# Minibinder substitutions against an SMI1/KNR4 family protein

The target was an SMI1/KNR4 family protein from Actinomycetota.

Target sequence: MRDVVTLAAEALADAGAWLEPGLSGAELSAVQAKWGIVFCADHAALLSIGVPVGDGWLDWRHDPDEKVRERLRAPVDGLLFDVTHNEFWPASWGERPADGEAATERAATVLAGWPRLLPLFGHRYLPAGPYPTPSPVLSVVQSDVIWYGSDLLEWVQREFLGVPLPGHTARPDIANWSWLADGYDDYDL

Starting binder sequence: MARTIEISKRMRKIIIKEAEKLGIPVEFVLDENGNLSPEKQEVIRKHASKSEVFEYIAKYLPNP

Backbone model:
Amino acid sequence: MRDVVTLAAEALADAGAWLEPGLSGAELSAVQAKWGIVFCADHAALLSIGVPVGDGWLDWRHDPDEKVRERLRAPVDGLLFDVTHNEFWPASWGERPADGEAATERAATVLAGWPRLLPLFGHRYLPAGPYPTPSPVLSVVQSDVIWYGSDLLEWVQREFLGVPLPGHTARPDIANWSWLADGYDDYDL
Amino acid sequence: MARTIEISKRMRKIIIKEAEKLGIPVEFVLDENGNLSPEKQEVIRKHASKSEVFEYIAKYLPNP
Repeated sequence: MRDVVTLAAEALADAGAWLEPGLSGAELSAVQAKWGIVFCADHAALLSIGVPVGDGWLDWRHDPDEKVRERLRAPVDGLLFDVTHNEFWPASWGERPADGEAATERAATVLAGWPRLLPLFGHRYLPAGPYPTPSPVLSVVQSDVIWYGSDLLEWVQREFLGVPLPGHTARPDIANWSWLADGYDDYDL
Repeated sequence: MARTIEISKRMRKIIIKEAEKLGIPVEFVLDENGNLSPEKQEVIRKHASKSEVFEYIAKYLPNP
């Protein structure tokens, strides 16, 4: 039985994604060192099979540094947008400062301690490593955080093939991102 | 072809509050299941110039 990541890569190609040659071990190490990141095992495996490029994808080999930087910051930037514009303030953060800049700085400090999410495609993310296989996919737009697949194959099927997701399954916590996705804090936010 | 986008309760609250602020009936920006059908996505796009909130959301909507 072939693994989920190999099946996901084949499904991407069948759906018309353009896959550049996969990252070598040396290339993968260099990307991780350059950006100070660790890909989870499933993400690293995907990128070793092939680097998807084109609209919505991040080309880890060739895209301009500013684009990569922006994509890496996007999950936190979206939450800070909701702090500023949409009253996003989890109860666990304590009393919101009255001064808007102070509130944003407090939120940025707290969010810096959250686990990192790494860009997969568009606004879909994988947890940074180490993280158990299979890794789930999260959709993150501002404080709208949704489970978008229990593994990469399920994600490809939803994203590119229109297959509805099955029911949500238990998986290792991605700290506060999981709480947003599961809605545990909806009335405490 | 754009398809219906499923959103969280939190995003529904954001959209409802912004629609109320702009004087837009909620049924113009959310479908009966609380999601974003292609028609509702287009209403959000049309109001993006008047709303930083809808402008930010529109960045993530698929092309029509």

All structures and rankings here were computed, and none was tested by experiment.

## Round 1: Y56R

The first substitution was Y to R at position 56, in the binder's third helix, where the tyrosine lay against target G78, F81 and Q142. The variant ranked higher and became the running best. R56 stayed against F81 and Q142 but left G78, while binder Y60 gained contact with Q142. Arginine's long side chain can cover an aromatic ring, but these contacts did not clearly explain the gain.

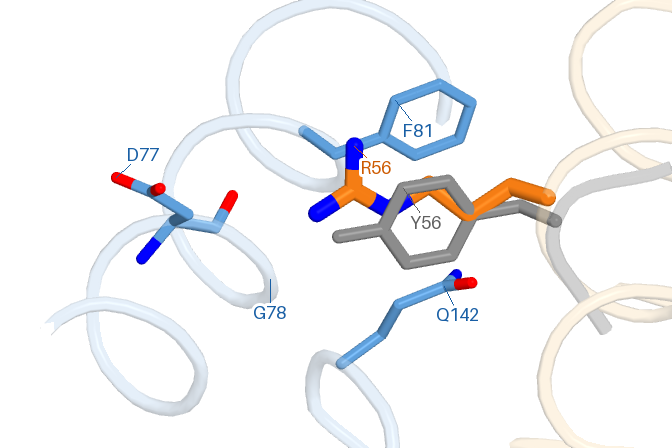
Close-up of Y56R with target D77, G78, F81 and Q142, showing the old side chain in gray, the new one in orange and target residues in blue. Here and below, any dashes link polar atoms that lie close in one sampled model; some don't hold up in repeat predictions, and the text doesn't count them.

## Round 2: E6Y, K13E and R56F

This round combined E to Y at position 6, K to E at position 13 and R to F at position 56. Binder E6 had formed a salt bridge with target R158, K13 had no stable partner, and R56 touched target F81 and Q142. The result was a far poorer predicted binder and was discarded. It could not be placed reliably on the target, so neither its contacts nor the responsible substitution could be identified.

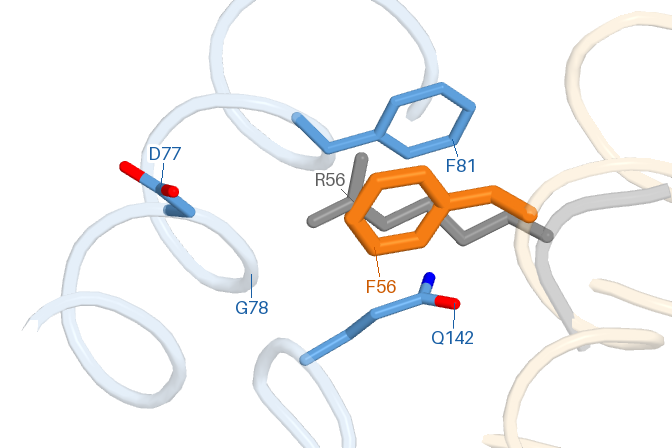
Close-up of R56F with target D77, G78, F81 and Q142.

## Round 3: R10W

The substitution was R to W at position 10, in the first helix. The arginine had hydrogen-bonded to the backbone of target S143 and Y184, touched S143 and L189, and paired with D185. The variant ranked far lower and was dropped. W10 made only packing contacts, with Y184 and L189, which probably could not replace the polar attachment near S143.

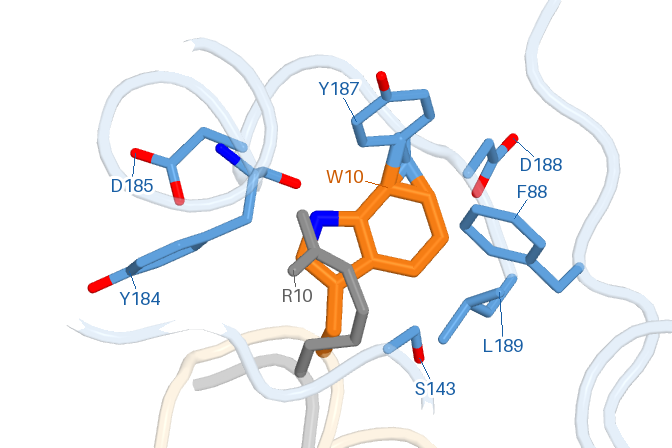
Close-up of R10W with target F88, S143, Y184, D185, Y187, D188 and L189.

## Round 4: L61Y

Next came L to Y at position 61, where the third helix's leucine had no consistent target contact. This gave a better predicted binder, which became the running best. Y61 rested against target V141 and D144 and hydrogen-bonded to D144. Binder Y60 exchanged target H123, V141 and Q142 for a hydrogen bond to E70, while binder M11 reached target Q142. The aromatic ring probably helped by covering surface that leucine had left unused.

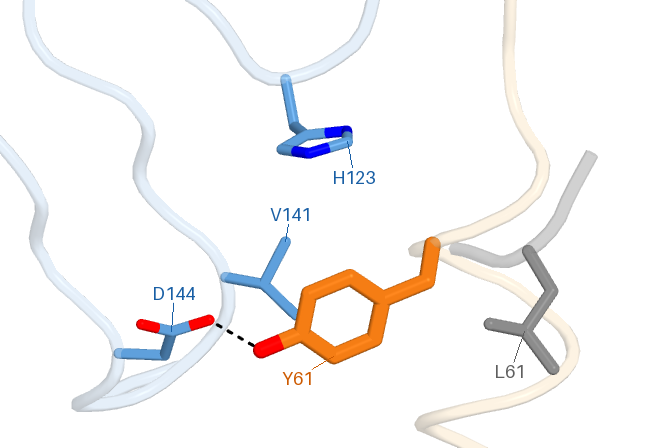
Close-up of L61Y with target H123, V141 and D144.

## Round 5: S8T, Y60Q and N63Q

The substitutions were S to T at position 8, Y to Q at position 60 and N to Q at position 63. Binder S8, just before the first helix, had hydrogen-bonded to target D144 through backbone and side chain and touched I146. Y60 bonded to target E70, and N63 grazed G122.

The combination ranked lower and was not kept. T8 preserved the serine's bonds, Q60 met target H123 and V141, and Q63 found no partner. Binder Y61 lost its hold on D144, but no single cause could be assigned.

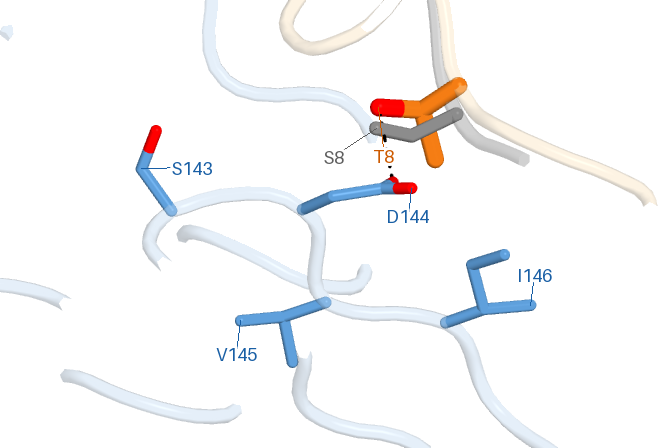
Close-up of S8T with target S143, D144, V145 and I146.

## Round 6: Y60Q

Here Y to Q at position 60 was made alone, replacing the third-helix tyrosine bonded to target E70. The ranking was essentially unchanged, and the running best stayed in place. Q60 lay against target H123 and V141 and bonded to H123 through its own backbone, apparently an even trade. The previous decline therefore probably involved S8T or N63Q.

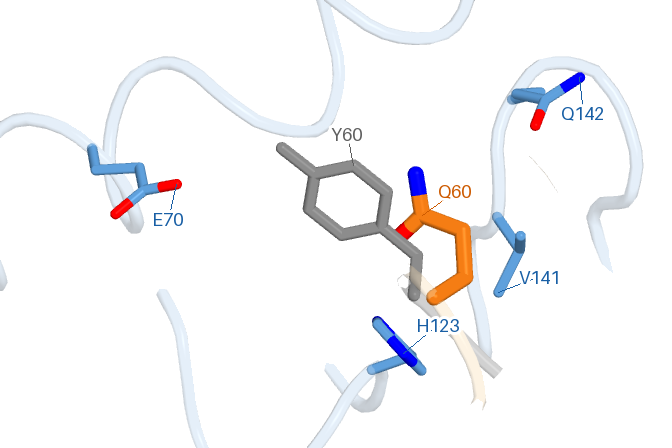
Close-up of Y60Q with target E70, H123, V141 and Q142.

## Round 7: F28D, Q41L and Y60Q

This round joined F to D at position 28, Q to L at position 41 and Y to Q at position 60. Binder F28, in a loop, and Q41, in the second helix, had no lasting target contacts, while Y60 bonded to target E70.

The design ranked higher, and all these substitutions entered the running best. Q60 again met target H123 and V141 and added a hydrogen bond to Q142, whereas D28 and L41 stayed off the interface. Since Y60Q alone had been neutral, the others may have helped through the binder's own fold, though their effects could not be separated.

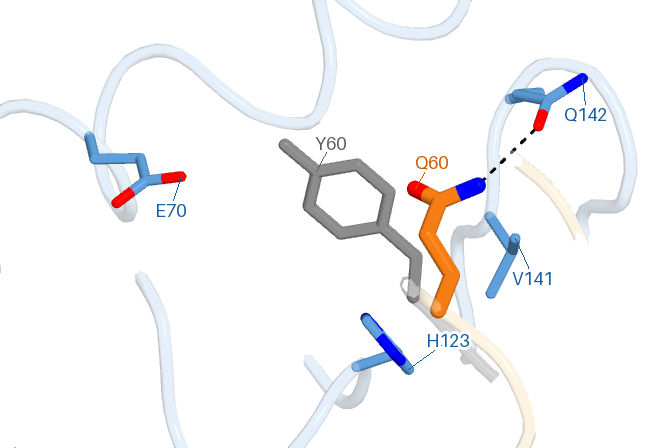
Close-up of Y60Q with target E70, H123, V141 and Q142.

## Round 8: I14R

The substitution was I to R at position 14, where the first helix rested against target N86. Predicted binding was much poorer, and isoleucine was retained. R14 still touched N86 and added a salt bridge to target D82 and a hydrogen bond to Q142, but binder M11 lost Q142 and K9 lost its pairing with target D185. The long, charged side chain may have disturbed how the helix sat.

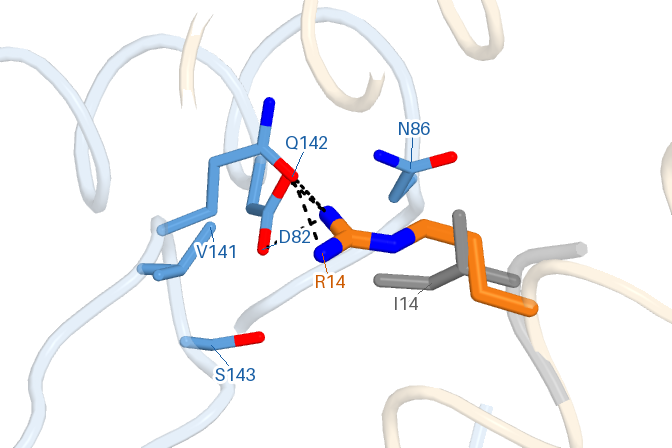
Close-up of I14R with target D82, N86, V141, Q142 and S143.

## Round 9: K17T

Farther along the first helix, K to T at position 17 replaced a lysine paired with target E87. The variant ranked about level and was not adopted. T17 made no persistent contact, suggesting that the salt bridge had contributed little, as is common for charge pairs exposed to water.

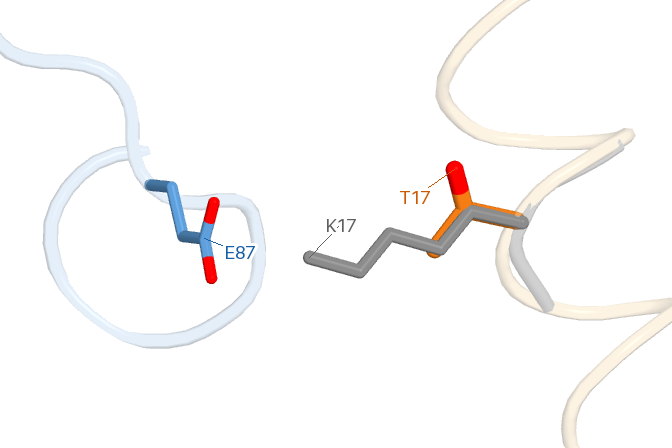
Close-up of K17T with target E87.

## Round 10: R56Y

With R to Y at position 56, the starting residue replaced the arginine lying against target F81 and Q142. The outcome was a comparable predicted binder, so R56 remained. Y56 covered the same residues and regained G78. Either side chain seemed to suit this surface, and arginine's earlier advantage may have depended on the rest of the binder.

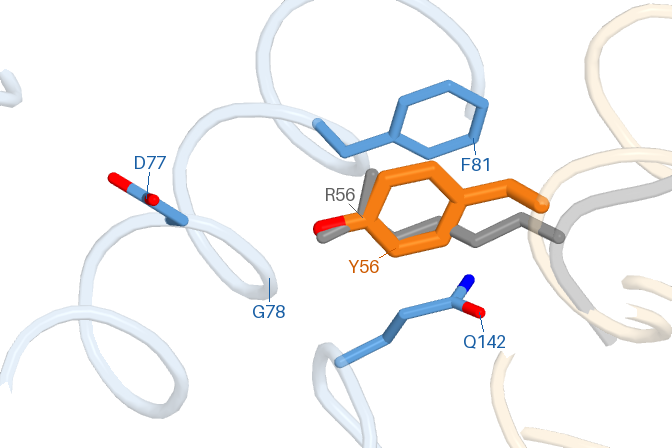
Close-up of R56Y with target D77, G78, F81 and Q142.

## Round 11: K13Y, I14F and V53I

The substitutions were K to Y at position 13, I to F at position 14 and V to I at position 53. Binder K13 had brushed target D185, I14 touched N86, and V53, in the third helix, touched F81. Together they ranked lower and were set aside. Y13 reached target Y187, F14 spanned D82 and N86, and I53 spanned F81, H85 and N86, while binder R3 lost target E159. Crowding near N86 was a possible cause, although no substitution was isolated.

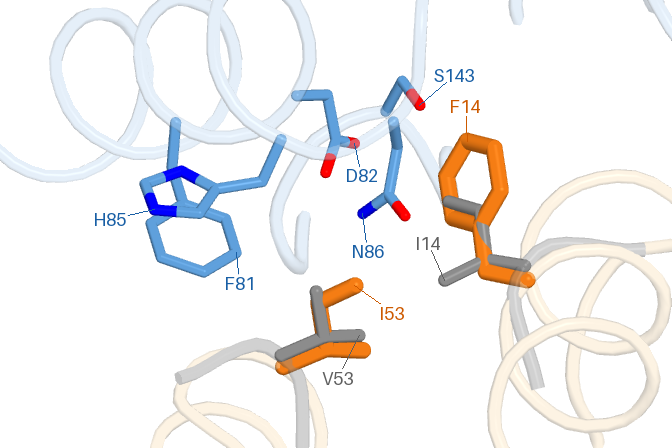
Close-up of V53I and I14F with target F81, D82, H85, N86 and S143.

## Round 12: R3L, Y61A and N63E

This round made R to L at position 3, Y to A at position 61 and N to E at position 63. Binder R3, in the N-terminal loop, had bonded to target E159 while lying near the like charge of R124. Y61 engaged target V141 and D144, and N63 had no regular partner.

A poorer predicted binder resulted and was not carried forward. None of the new residues held a target contact. Removal of the ring at position 61 was a plausible cause, given its earlier benefit.

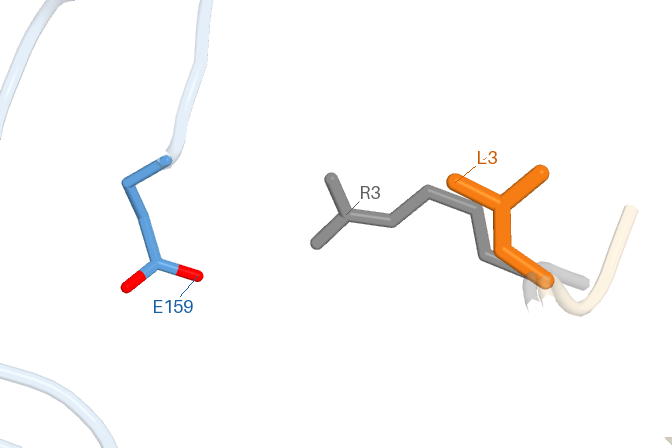
Close-up of R3L with target E159.

## Round 13: R10L, E52R and Y61K

The substitutions were R to L at position 10, E to R at position 52 and Y to K at position 61. Binder R10 had bonded to target S143, Y184 and D186. E52, in the third helix, hydrogen-bonded to target H85, and Y61 engaged V141 and D144.

The ranking fell sharply, and the variant was rejected. L10 shifted to target Y187 and L189, R52 touched H85 without a hydrogen bond, and K61 formed a salt bridge with D144 but left V141. The loss of S143 echoed R10W, although each substitution could have contributed.

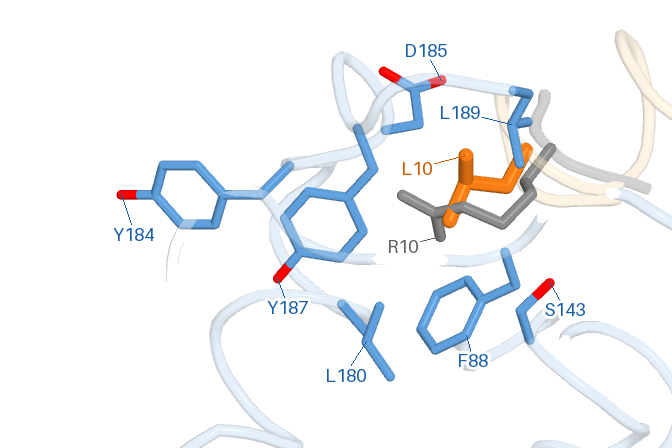
Close-up of R10L with target F88, S143, L180, Y184, D185, Y187 and L189.

## Round 14: R3P

The substitution R to P at position 3 removed the loop arginine that bonded to target E159 near R124. It made little difference to the ranking and was not kept. P3 had no steady partner, so attraction to E159 may have been offset by repulsion from R124. This also made R3L a less likely cause of the decline in round 12.

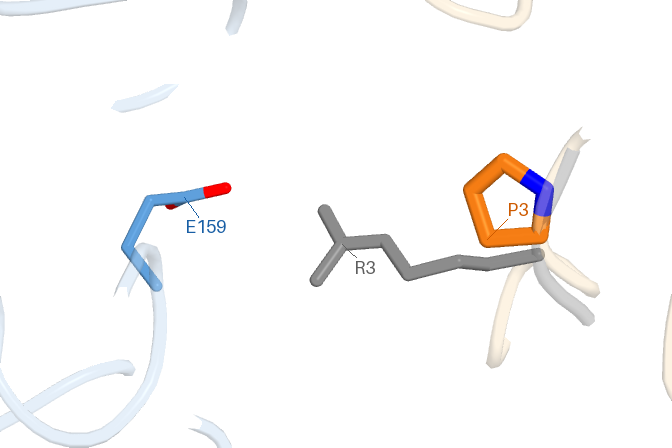
Close-up of R3P with target E159.

## Round 15: E6L

In the same loop, E to L at position 6 replaced the glutamate paired with target R158. The variant ranked lower, so E6 stayed. L6 only skimmed target I146, which suggested that the salt bridge had helped secure the loop. Its loss may also have contributed in round 2.

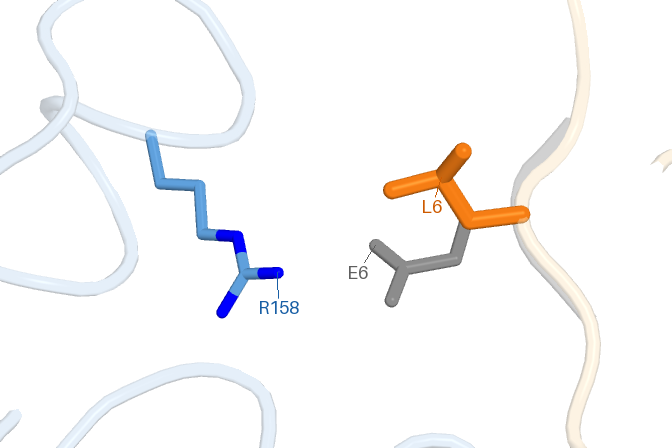
Close-up of E6L with target R158.

## Round 16: I14L, R56N and P64A

This round combined I to L at position 14, R to N at position 56 and P to A at position 64. Binder I14 had touched target N86, R56 lay against F81 and Q142, and the terminal P64 touched F121.

The design was a much poorer predicted binder and was abandoned. L14 kept N86, N56 touched F81 and hydrogen-bonded to Q142, and A64 lost F121. Binder M11 and K9 lost the same contacts as with I14R, hinting at a displaced first helix, but the cause remained unresolved.

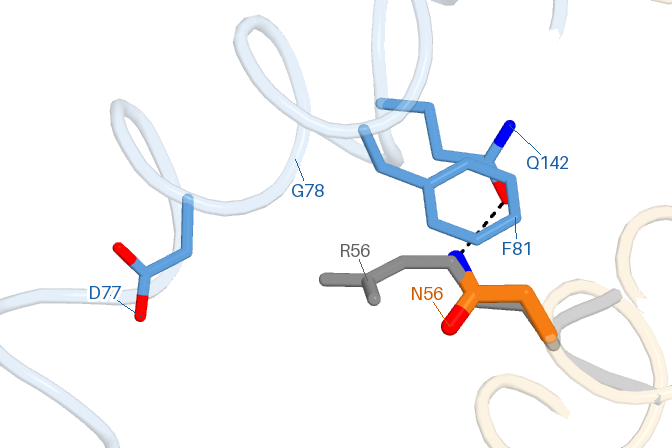
Close-up of R56N with target D77, G78, F81 and Q142.

## Round 17: V53T, R56Y and Y61F

The third helix received V to T at position 53, R to Y at position 56 and Y to F at position 61. Binder V53 had touched target F81, R56 touched F81 and Q142, and Y61 engaged V141 and D144.

The combination ranked alongside the running best without replacing it. T53 hydrogen-bonded to target N86, Y56 covered G78, F81 and Q142, and F61 lay against H123 and V141. The ring at position 61 thus seemed more important than its hydroxyl, unless other new contacts compensated.

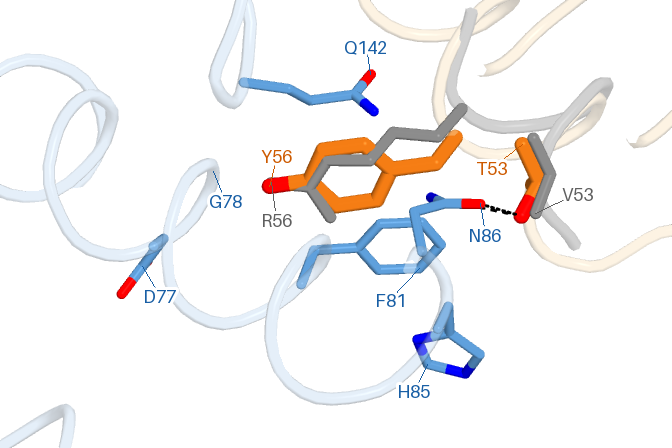
Close-up of R56Y and V53T with target D77, G78, F81, H85, N86 and Q142.

## Round 18: R10Q

The substitution was R to Q at position 10, where arginine had bonded to the backbone of target S143 and Y184 and paired with D186. Predicted binding held steady, and the running best was unchanged. Q10 still touched and hydrogen-bonded to S143, which tryptophan and leucine had not. Polar contact there therefore appeared to matter more than positive charge.

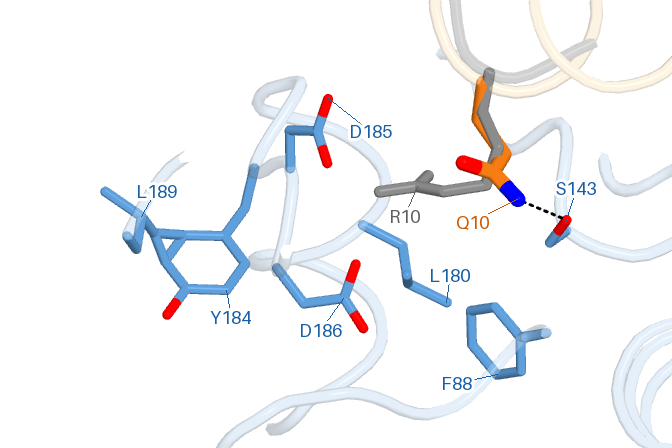
Close-up of R10Q with target F88, S143, L180, Y184, D185, D186 and L189.

## The resulting design: F28D, Q41L, Y56R, Y60Q and L61Y

The best design overall came from round 7. It ranked far higher than the start, and its interface was predicted with confidence.

Final binder sequence: MARTIEISKRMRKIIIKEAEKLGIPVEDVLDENGNLSPEKLEVIRKHASKSEVFERIAKQYPNP

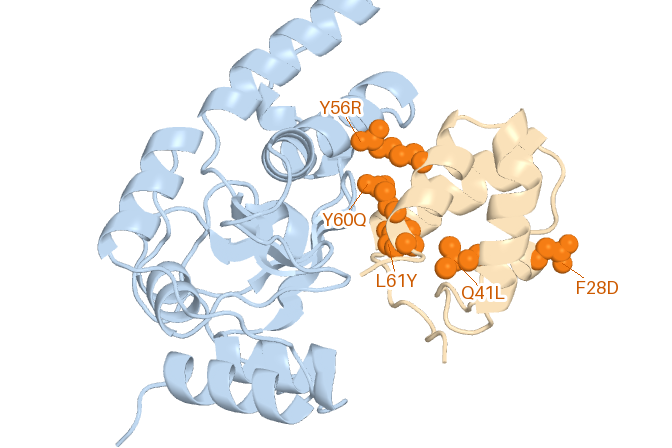
The whole final complex, with the target in pale blue, the binder in pale orange and side chains that differ from the start as orange spheres.

## What the predictions favored

The binder's first helix, the loop before it and the third helix carried the interface, centered on target V141 to D144. The predictions favored an acidic residue at binder position 6 for target R158, a hydrogen-bonding R or Q at position 10 for S143, and isoleucine at position 14 against N86. Binder S8 and M11 against target D144, and E52 against H85, were retained but never varied alone.

In the third helix, the predictions favored R or Y at position 56 over target F81 and Q142, and an aromatic ring at position 61 against V141. Glutamine at position 60 was preferred only together with D28 and L41. The salt bridges from binder positions 3 and 17 each appeared dispensable.

The predictions argued against hydrophobic replacements at positions 6 and 10 and against arginine at position 14. Designs with F or L at position 14, or without the ring at position 61, also ranked lower, though always alongside other substitutions. Extra contacts alone did not ensure better predicted binding.